Biochemist: The target is a polymerase beta nucleotidyltransferase domain-containing protein from Sphingobacteriaceae.

Target sequence: MTDYLKIVKEIILKRVPLRDYSVFLFGSRARATNHDKSDIDVGVWGNAPLSKFLKSDLQDELDESIVPYKIDVIDFYKASDEFKAQALQKIEIWSLSKDSKLNSEASPKL

Starting nanobody, numbered sequentially: QVQLVESGGGSVQAGGSLRLSCAASGYVSDILVMGWFRQAPGKEREGVAALLIVFGVAYYADSVKGRFTVSLDNAKNTVYLQMNSLKPEDTALYYCAALNSNNVRPFAEGLYNYWGQGTQVTVSA

This is the structural model for those sequences.
């Protein structure tokens, strides 16, 4: 059986600058409430918006893959507090940025 | 590999405040979530608050929102639970717990790998 989440993870982790951005699965597949054809929801979160060009290139590679489901890549930088609170209730972390850990640990304004 | 030591429990009158501390030692770099759980007499243990360290995101049970605040002191590898406006219903044994799995569910106690021995909080009317 093809592990489509592994394919999606590999594509996203190759293109996203992982030093600056954390990457995680959320939505029905992270909650284990998904159906066979459920979307794959992936969050990306750093201290700045994800580059529009990088997001476009990423989406193109995902669309060209063998993954048969819609893949939603959501930039959490601009997401509402309500969306974040709901989405972050159940997640699977794929990669953690160094800057996110430092910001979380210290939560300081420089 | 990770040791958690709670402190700061005690007795207080309703309306009072306490601050619990949870000092983490050992291989703390893999910890993703620090959680606070409590167990009142005759009740199941329940999640109270949690901090997803990577994002600085705090989670709270509805019963404590607005009254409790979780925070982290990175330099001391210590998580705090500031408990204000305490009620008799808050009386419980409070546990600190740490999750080092990429599967994050802040109040799913079965996912937490490391646990402290607990500190008692008693709130009198």
């Amino acid at each position: 059986m093809t592990d489509y989440l592994k394919i999606v993870k590999e594509i996203i982790l190759k293109r996203v600058p992982l030093r600056d951005y954390s990457v995680f699965l959320f939505g029905s597949r992270a909650r284990a409430t998904n159906h066979d054809k459920s979307d794959i929801d992936v969050g990306v979160w750093g201290n700045a918006p994800l580059s529009k060009f990088l997001k476009s290139d990423l989406q193109d590679e995902l669309d060209e893959s063998i993954v048969p489901y819609k893949i939603d890549v959501i930039d959490f930088y601009k997401a509402s507090d309500e969306f974040k609170a709901q989405a972050l209730q159940k997640i699977e972390i794929w990669s953690l940025s160094k800057d996110s850990k430092l910001n979380s640990e210290a939560s300081p304004k420089l | 590999q990770v040791q958690l030591v709670e402190s700061g429990g005690g007795s207080v009158q309703a309306g009072g405040s306490l601050r619990l501390s949870c000092a983490a030692s050992g291989y703390v770099s893999d910890i993703l979530v620090m959680g606070w759980f409590r167990q009142a007499p005759g009740k199941e243990r329940e999640g109270v608050a949690a901090l997803l360290i990577v994002f600085g995101v705090a989670y709270y049970a509805d019963s404590v929102k607005g009254r409790f605040t979780v925070s982290l002191d990175n330099a001391k590898n210590t998580v705090y639970l500031q408990m204000n406006s305490l009620k008799p219903e808050d009386t419980a044994l409070y546990y600190c717990a740490a999750l080092n799995s990429n599967n994050v569910r802040p109040f799913a106690e079965g996912l937490y790998n490391y646990w402290g021995q607990g500190t008692q909080v008693t709130v009198s009317a």

Structural biologist: All structures and binding changes here are computed, not measured.

Biochemist: Trial 1 makes S29N in CDR1 and I53V in CDR2, where the backbone hydrogen-bonds to target K101 and S104, respectively. Weaker or stronger?

Structural biologist: Neither, by prediction, so the starting design remains the parent. The pose shifts, and N29 bonds to the target's S104 backbone while V53 has no stable contact, possibly an even trade.

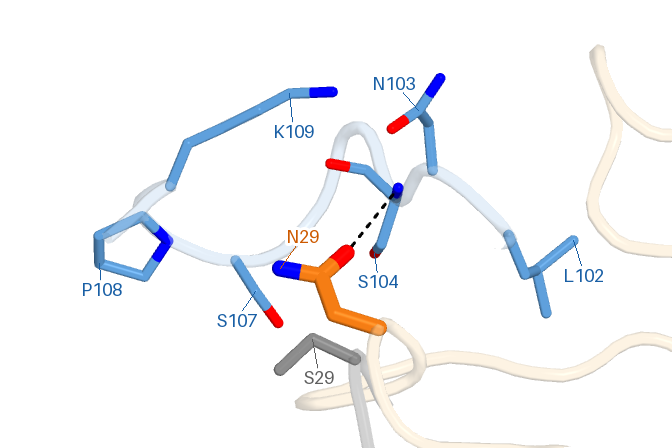
S29N near target L102, N103 and S104, with the old side chain gray, the new orange and target residues blue. Only one of the repeated predictions is pictured each time, with dashes for its possible hydrogen bonds; the description keeps to bonds found in a majority of the models.

Biochemist: Trial 2 makes N102D and N103L in CDR3. N102 hydrogen-bonds and packs with target I93; N103 grazes target I91. What is the consequence for binding?

Structural biologist: Predicted binding is unaltered. D102 loses one hydrogen bond but keeps its backbone pairing with I93, which may matter more, and L103 meets target E92.

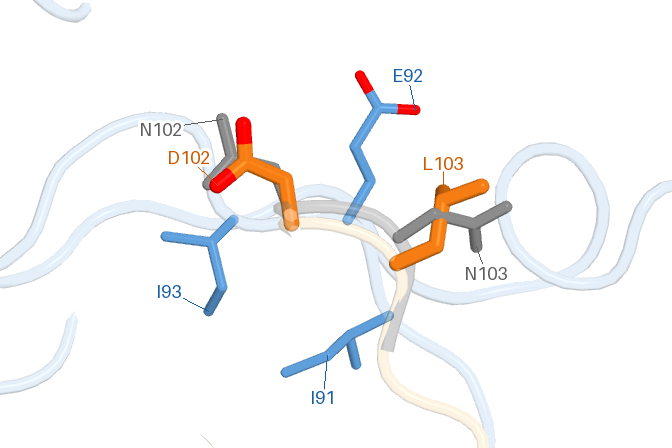
N102D and N103L beside target I91, E92 and I93.

Biochemist: Trial 3 combines F55E and P106E. F55, in CDR2, nestles among target S22, F24, W45 and L88; P106, in CDR3, brushes target Q89. Would ordering this give me a better binder?

Structural biologist: No, a far worse one is predicted, with no reliable pose. A charge in that mostly hydrophobic pocket is plausibly costly, but either substitution could be responsible.

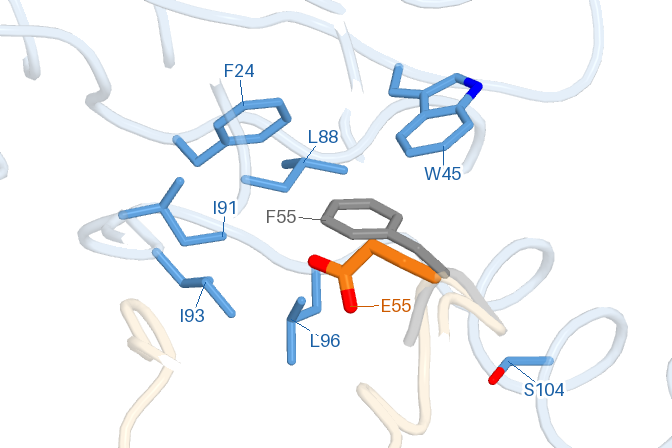
F55E overlaid on the parent's pose, near target F24, W45 and L88.

Biochemist: Trial 4 pairs F55G in that pocket with N102S beside target I93. Weaker or stronger?

Structural biologist: Far weaker in the prediction, and the binder cannot be placed confidently. Glycine would leave the pocket empty, though this pair doesn't isolate that effect.

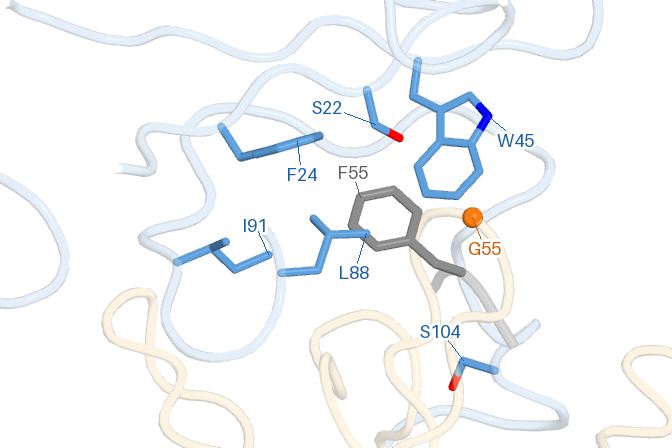
F55G with target S22, F24, W45 and L88.

Biochemist: Trial 5 makes L32R in CDR1 and S101Q in CDR3. L32 lightly contacts target I93 and L96, while S101 has no consistent partner. How does binding respond?

Structural biologist: Predicted binding is greatly reduced, and the pose is uncertain. Arginine may suit those hydrophobic neighbours poorly, or either substitution may disturb the loops.

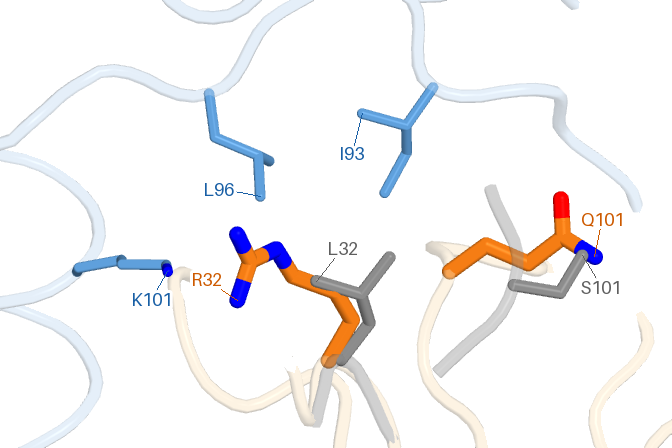
L32R and S101Q overlaid on the parent's pose, near target I93, L96 and K101.

Biochemist: Trial 6 combines N102F, beside target I93, with R105Y. R105, in CDR3, bonds to the target's A30 backbone and lies against its K90. Would this be a better binder to order?

Structural biologist: No, an equivalent one is expected. F102 keeps the backbone pairing and reaches target L96, while Y105 retains only K90. Added packing may offset the lost bond.

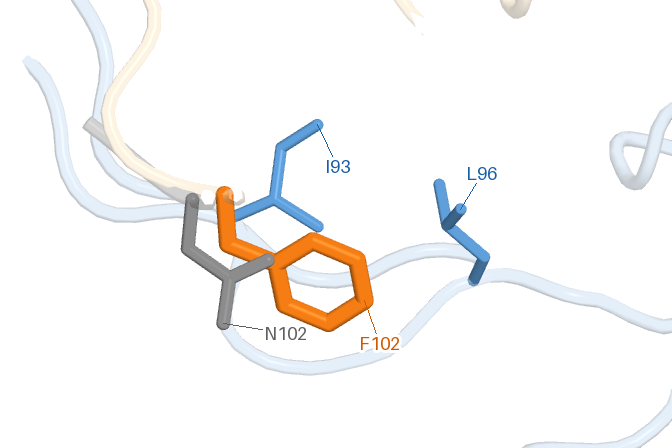
N102F beside target I93 and L96.

Biochemist: Trial 7 is I31T, at a CDR1 position without stable target contact. Weaker or stronger?

Structural biologist: Neither, as modelled. T31 just grazes target L102, and binder N102 loses a hydrogen bond to target I93, apparently at little cost.

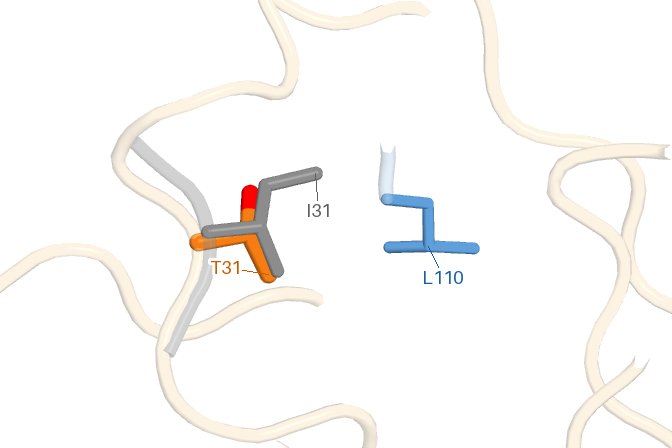
I31T with target L110.

Biochemist: Trial 8 is R105K, replacing the arginine that touches target A30 and K90. Summarise the effect.

Structural biologist: Computed binding is unaltered. Lysine stays against K90, but the A30 bond goes, as does one from binder N102 to target I93. Neither seems essential, and the positive charge is conserved.

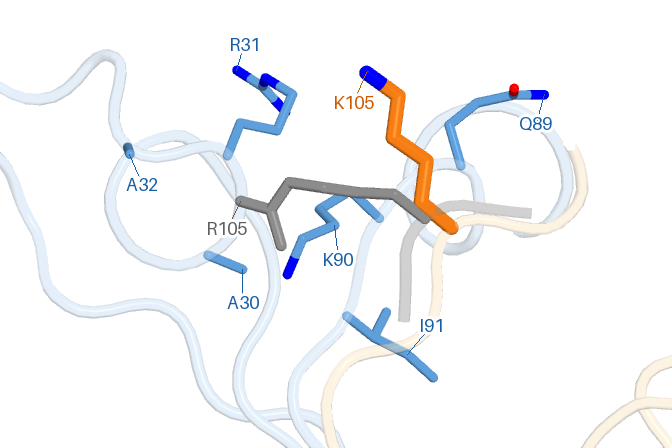
R105K near target A30, Q89 and K90.

Biochemist: Trial 9 makes L32I and V54P. L32 skims target I93 and L96, and V54, in CDR2, rests on L96. Would ordering it get me a better binder?

Structural biologist: Yes, a better one is predicted, and it becomes the parent. Both positions keep their contacts, while a shifted pose brings binder F55 against L96 too. Proline may stiffen the loop helpfully, but the gain belongs to the pair.

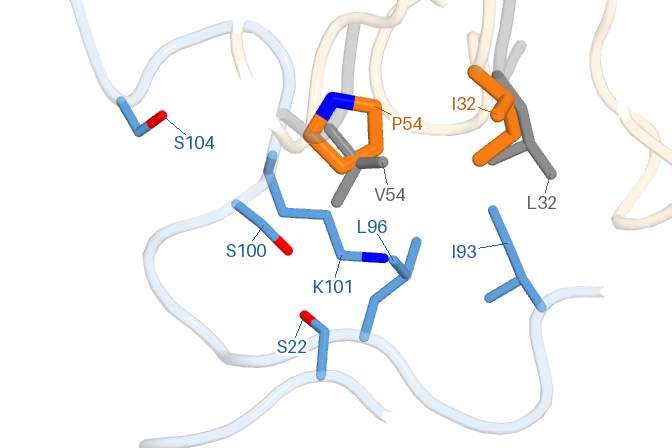
V54P and L32I near target I93, L96 and S100.

Biochemist: Trial 10 is V28T in CDR1, where valine has no regular target partner. Weaker or stronger?

Structural biologist: Neither, the prediction says. T28 packs against target L110 and hydrogen-bonds to its backbone, while binder I53 loses target L102. Holding a probably mobile chain end may earn little.

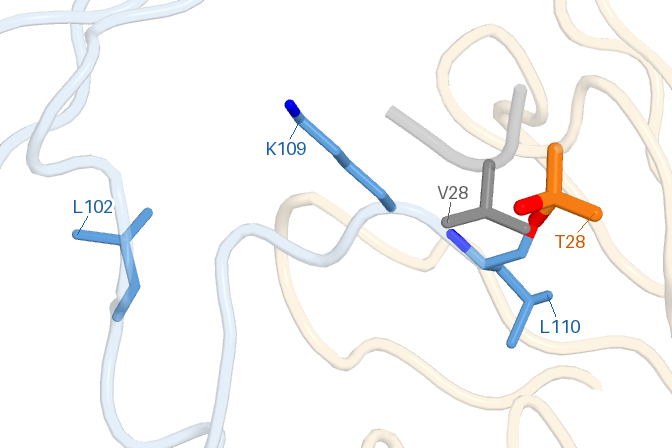
V28T with target L102, K109 and L110.

Biochemist: Trial 11 pairs P54K with R105Y. P54 sits on target L96; R105 bonds to target A30 and lies near the like charge of target K90. What happens to binding?

Structural biologist: It is predicted to fall. K54 and Y105 still meet L96 and K90, respectively, but the A30 bond goes and binder Y59 stops packing against target Q89. Losing proline's rigidity could contribute, though neither substitution is isolated.

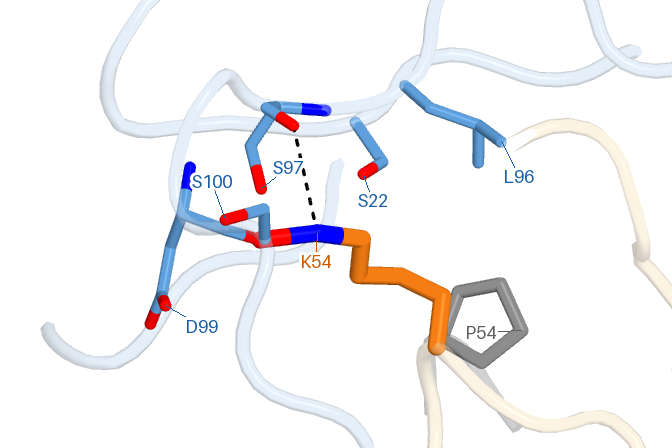
P54K near target L96, D99 and S100.

Biochemist: Trial 12 is R105E, at that same arginine beside target A30 and K90. Would I be ordering a better binder?

Structural biologist: Yes, by prediction, and it is the new parent. Binder E105 keeps the K90 packing without the A30 bond. Repulsion probably becomes attraction, which neither lysine nor tyrosine could offer.

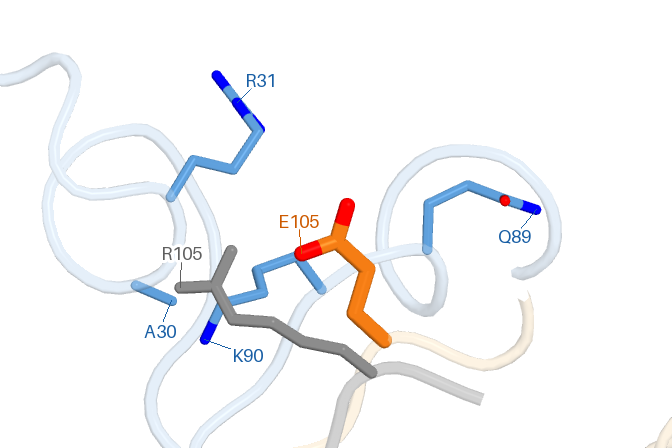
R105E near target A30, R31 and K90.

Biochemist: Trial 13 makes S29P and P106I. In this parent, S29 has no lasting contact and P106 only brushes target L88 and Q89. Weaker or stronger?

Structural biologist: Stronger, as computed, so both carry forward. P29 still lacks a partner, but I106 packs against Q89 and pairs with its backbone. Unlike proline, isoleucine has a backbone NH to donate, which may help. However, the substitutions come together and the pose shifts, with binder L52 gaining target L88 and binder V57 losing target W45 and L88.

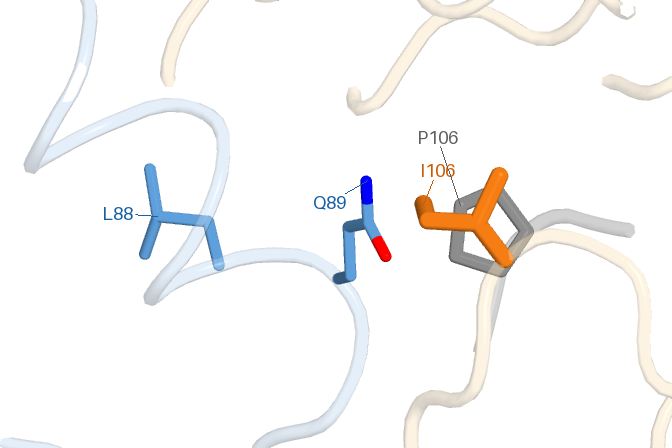
P106I beside target L88 and Q89.

Biochemist: Trial 14 combines F55Y and E105I. F55 occupies its pocket, and binder E105 now forms a salt bridge with target K90. Sum up the consequence.

Structural biologist: Greatly reduced binding is predicted. Y55 loses target L96, I105 touches K90 without the salt bridge, and binder P54 lets go of target S100. Either substitution could be costly.

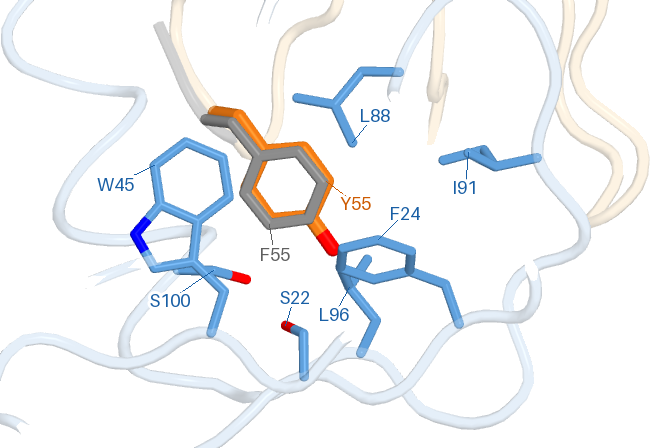
F55Y among target S22, F24, W45 and L88.

Biochemist: Trial 15 is N102S alone, where asparagine packs and pairs backbones with target I93. Would that order give me a better binder?

Structural biologist: No, an equivalent one, as modelled. Serine keeps both contacts, probably because backbone pairing asks little of the side chain. That points to F55G in trial 4, albeit on a different parent.

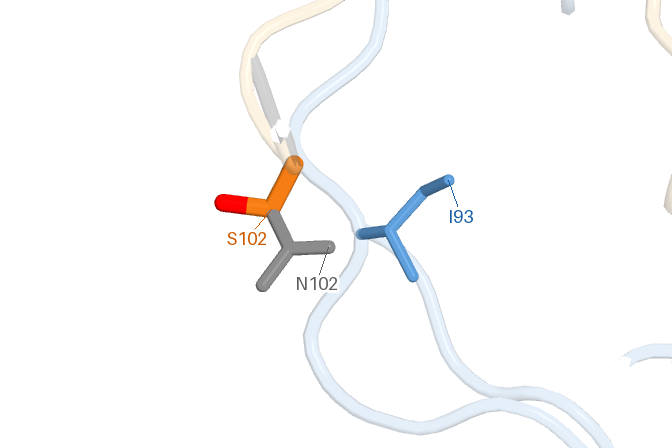
N102S beside target I93.

Biochemist: Trial 16 is F55Y alone, at the ring touching target S22, F24, W45, L88 and L96. Weaker or stronger?

Structural biologist: Far weaker, by prediction. Tyrosine keeps those neighbours, but the pose shifts and binder P54 again loses target S100. The pocket probably accommodates the added hydroxyl poorly, and this substitution alone could account for trial 14.

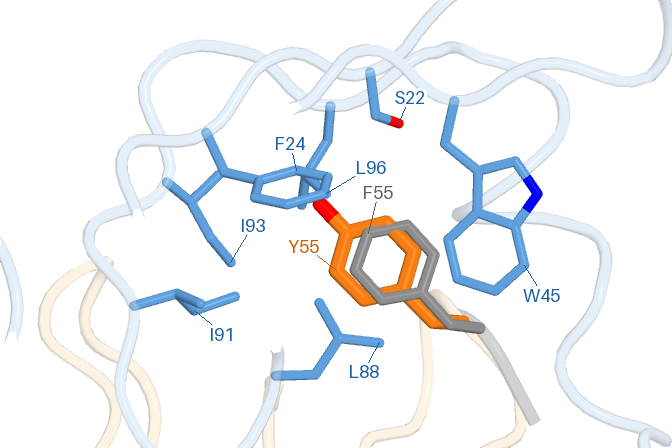
F55Y among target F24, W45, L88 and L96.

Biochemist: Trial 17 makes L52Y and V104D. L52, in CDR2, leans on target L88; V104, in CDR3, packs and pairs backbones with target I91. What does that do to binding?

Structural biologist: Predicted binding drops steeply, leaving no trustworthy pose. Aspartate may bury a charge against I91, or tyrosine may crowd L88; the pair cannot tell us which.

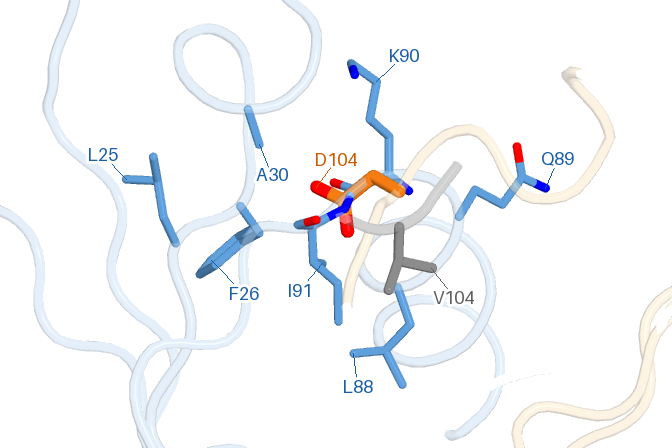
V104D overlaid on the parent's pose, near target L88, K90 and I91.

Biochemist: Trial 18 is P54W. The proline rests against target L96 and S100, and its backbone bonds to target S100 and N103. Would ordering this improve on the parent?

Structural biologist: No, a worse binder is expected. W54 keeps only L96, which binder F55 loses, and new contacts elsewhere don't compensate. The bulky ring probably disrupts the loop's fit against the target helix.

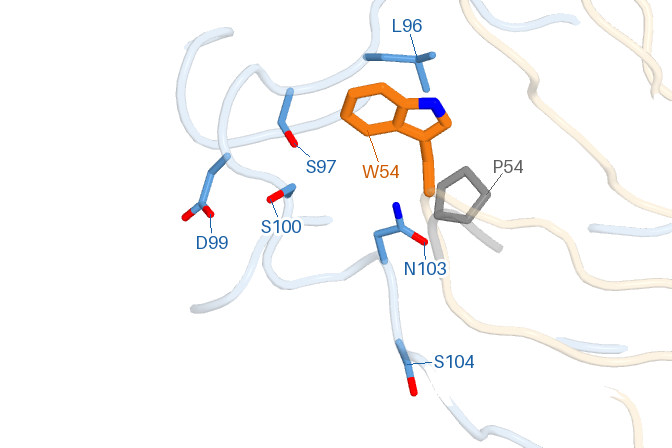
P54W near target L96, S100 and N103.

Biochemist: Which design is best overall?

Structural biologist: The one from trial 13, carrying S29P, L32I, V54P, R105E and P106I. It is predicted to bind far better than the start, with a confidently modelled interface.

Final sequence: QVQLVESGGGSVQAGGSLRLSCAASGYVPDIIVMGWFRQAPGKEREGVAALLIPFGVAYYADSVKGRFTVSLDNAKNTVYLQMNSLKPEDTALYYCAALNSNNVEIFAEGLYNYWGQGTQVTVSA

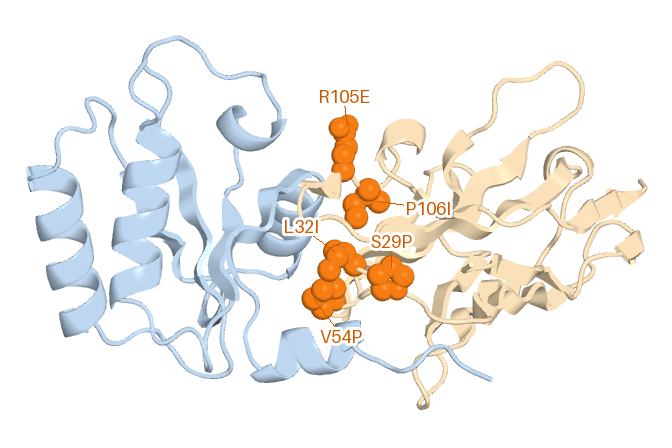
The whole final complex, with the target pale blue, the binder pale orange and side chains that differ from the start as orange spheres.

Biochemist: What does this target want from a binder?

Structural biologist: In CDR2, the predictions favor phenylalanine at 55, in the pocket formed by target S22, F24, W45, L88 and L96. Beside it they favor compact proline at 54. Binder L52 adds packing against target L88, and binder Y59 against target A85 and Q89.

In CDR3, they favor backbone pairing of positions 102, 104 and 106 with target I93, I91 and Q89. Position 102 tolerates several side chains, while the best design has branched hydrophobic ones at 104 and 106. Glutamate is preferred at 105, opposite target K90.

They argue against even tyrosine at 55, and against tryptophan at 54. Charges at binder 32, 54, 55 and 104 also look risky, though that evidence comes only from paired substitutions. Extra contacts with the target's tail bring no predicted gain.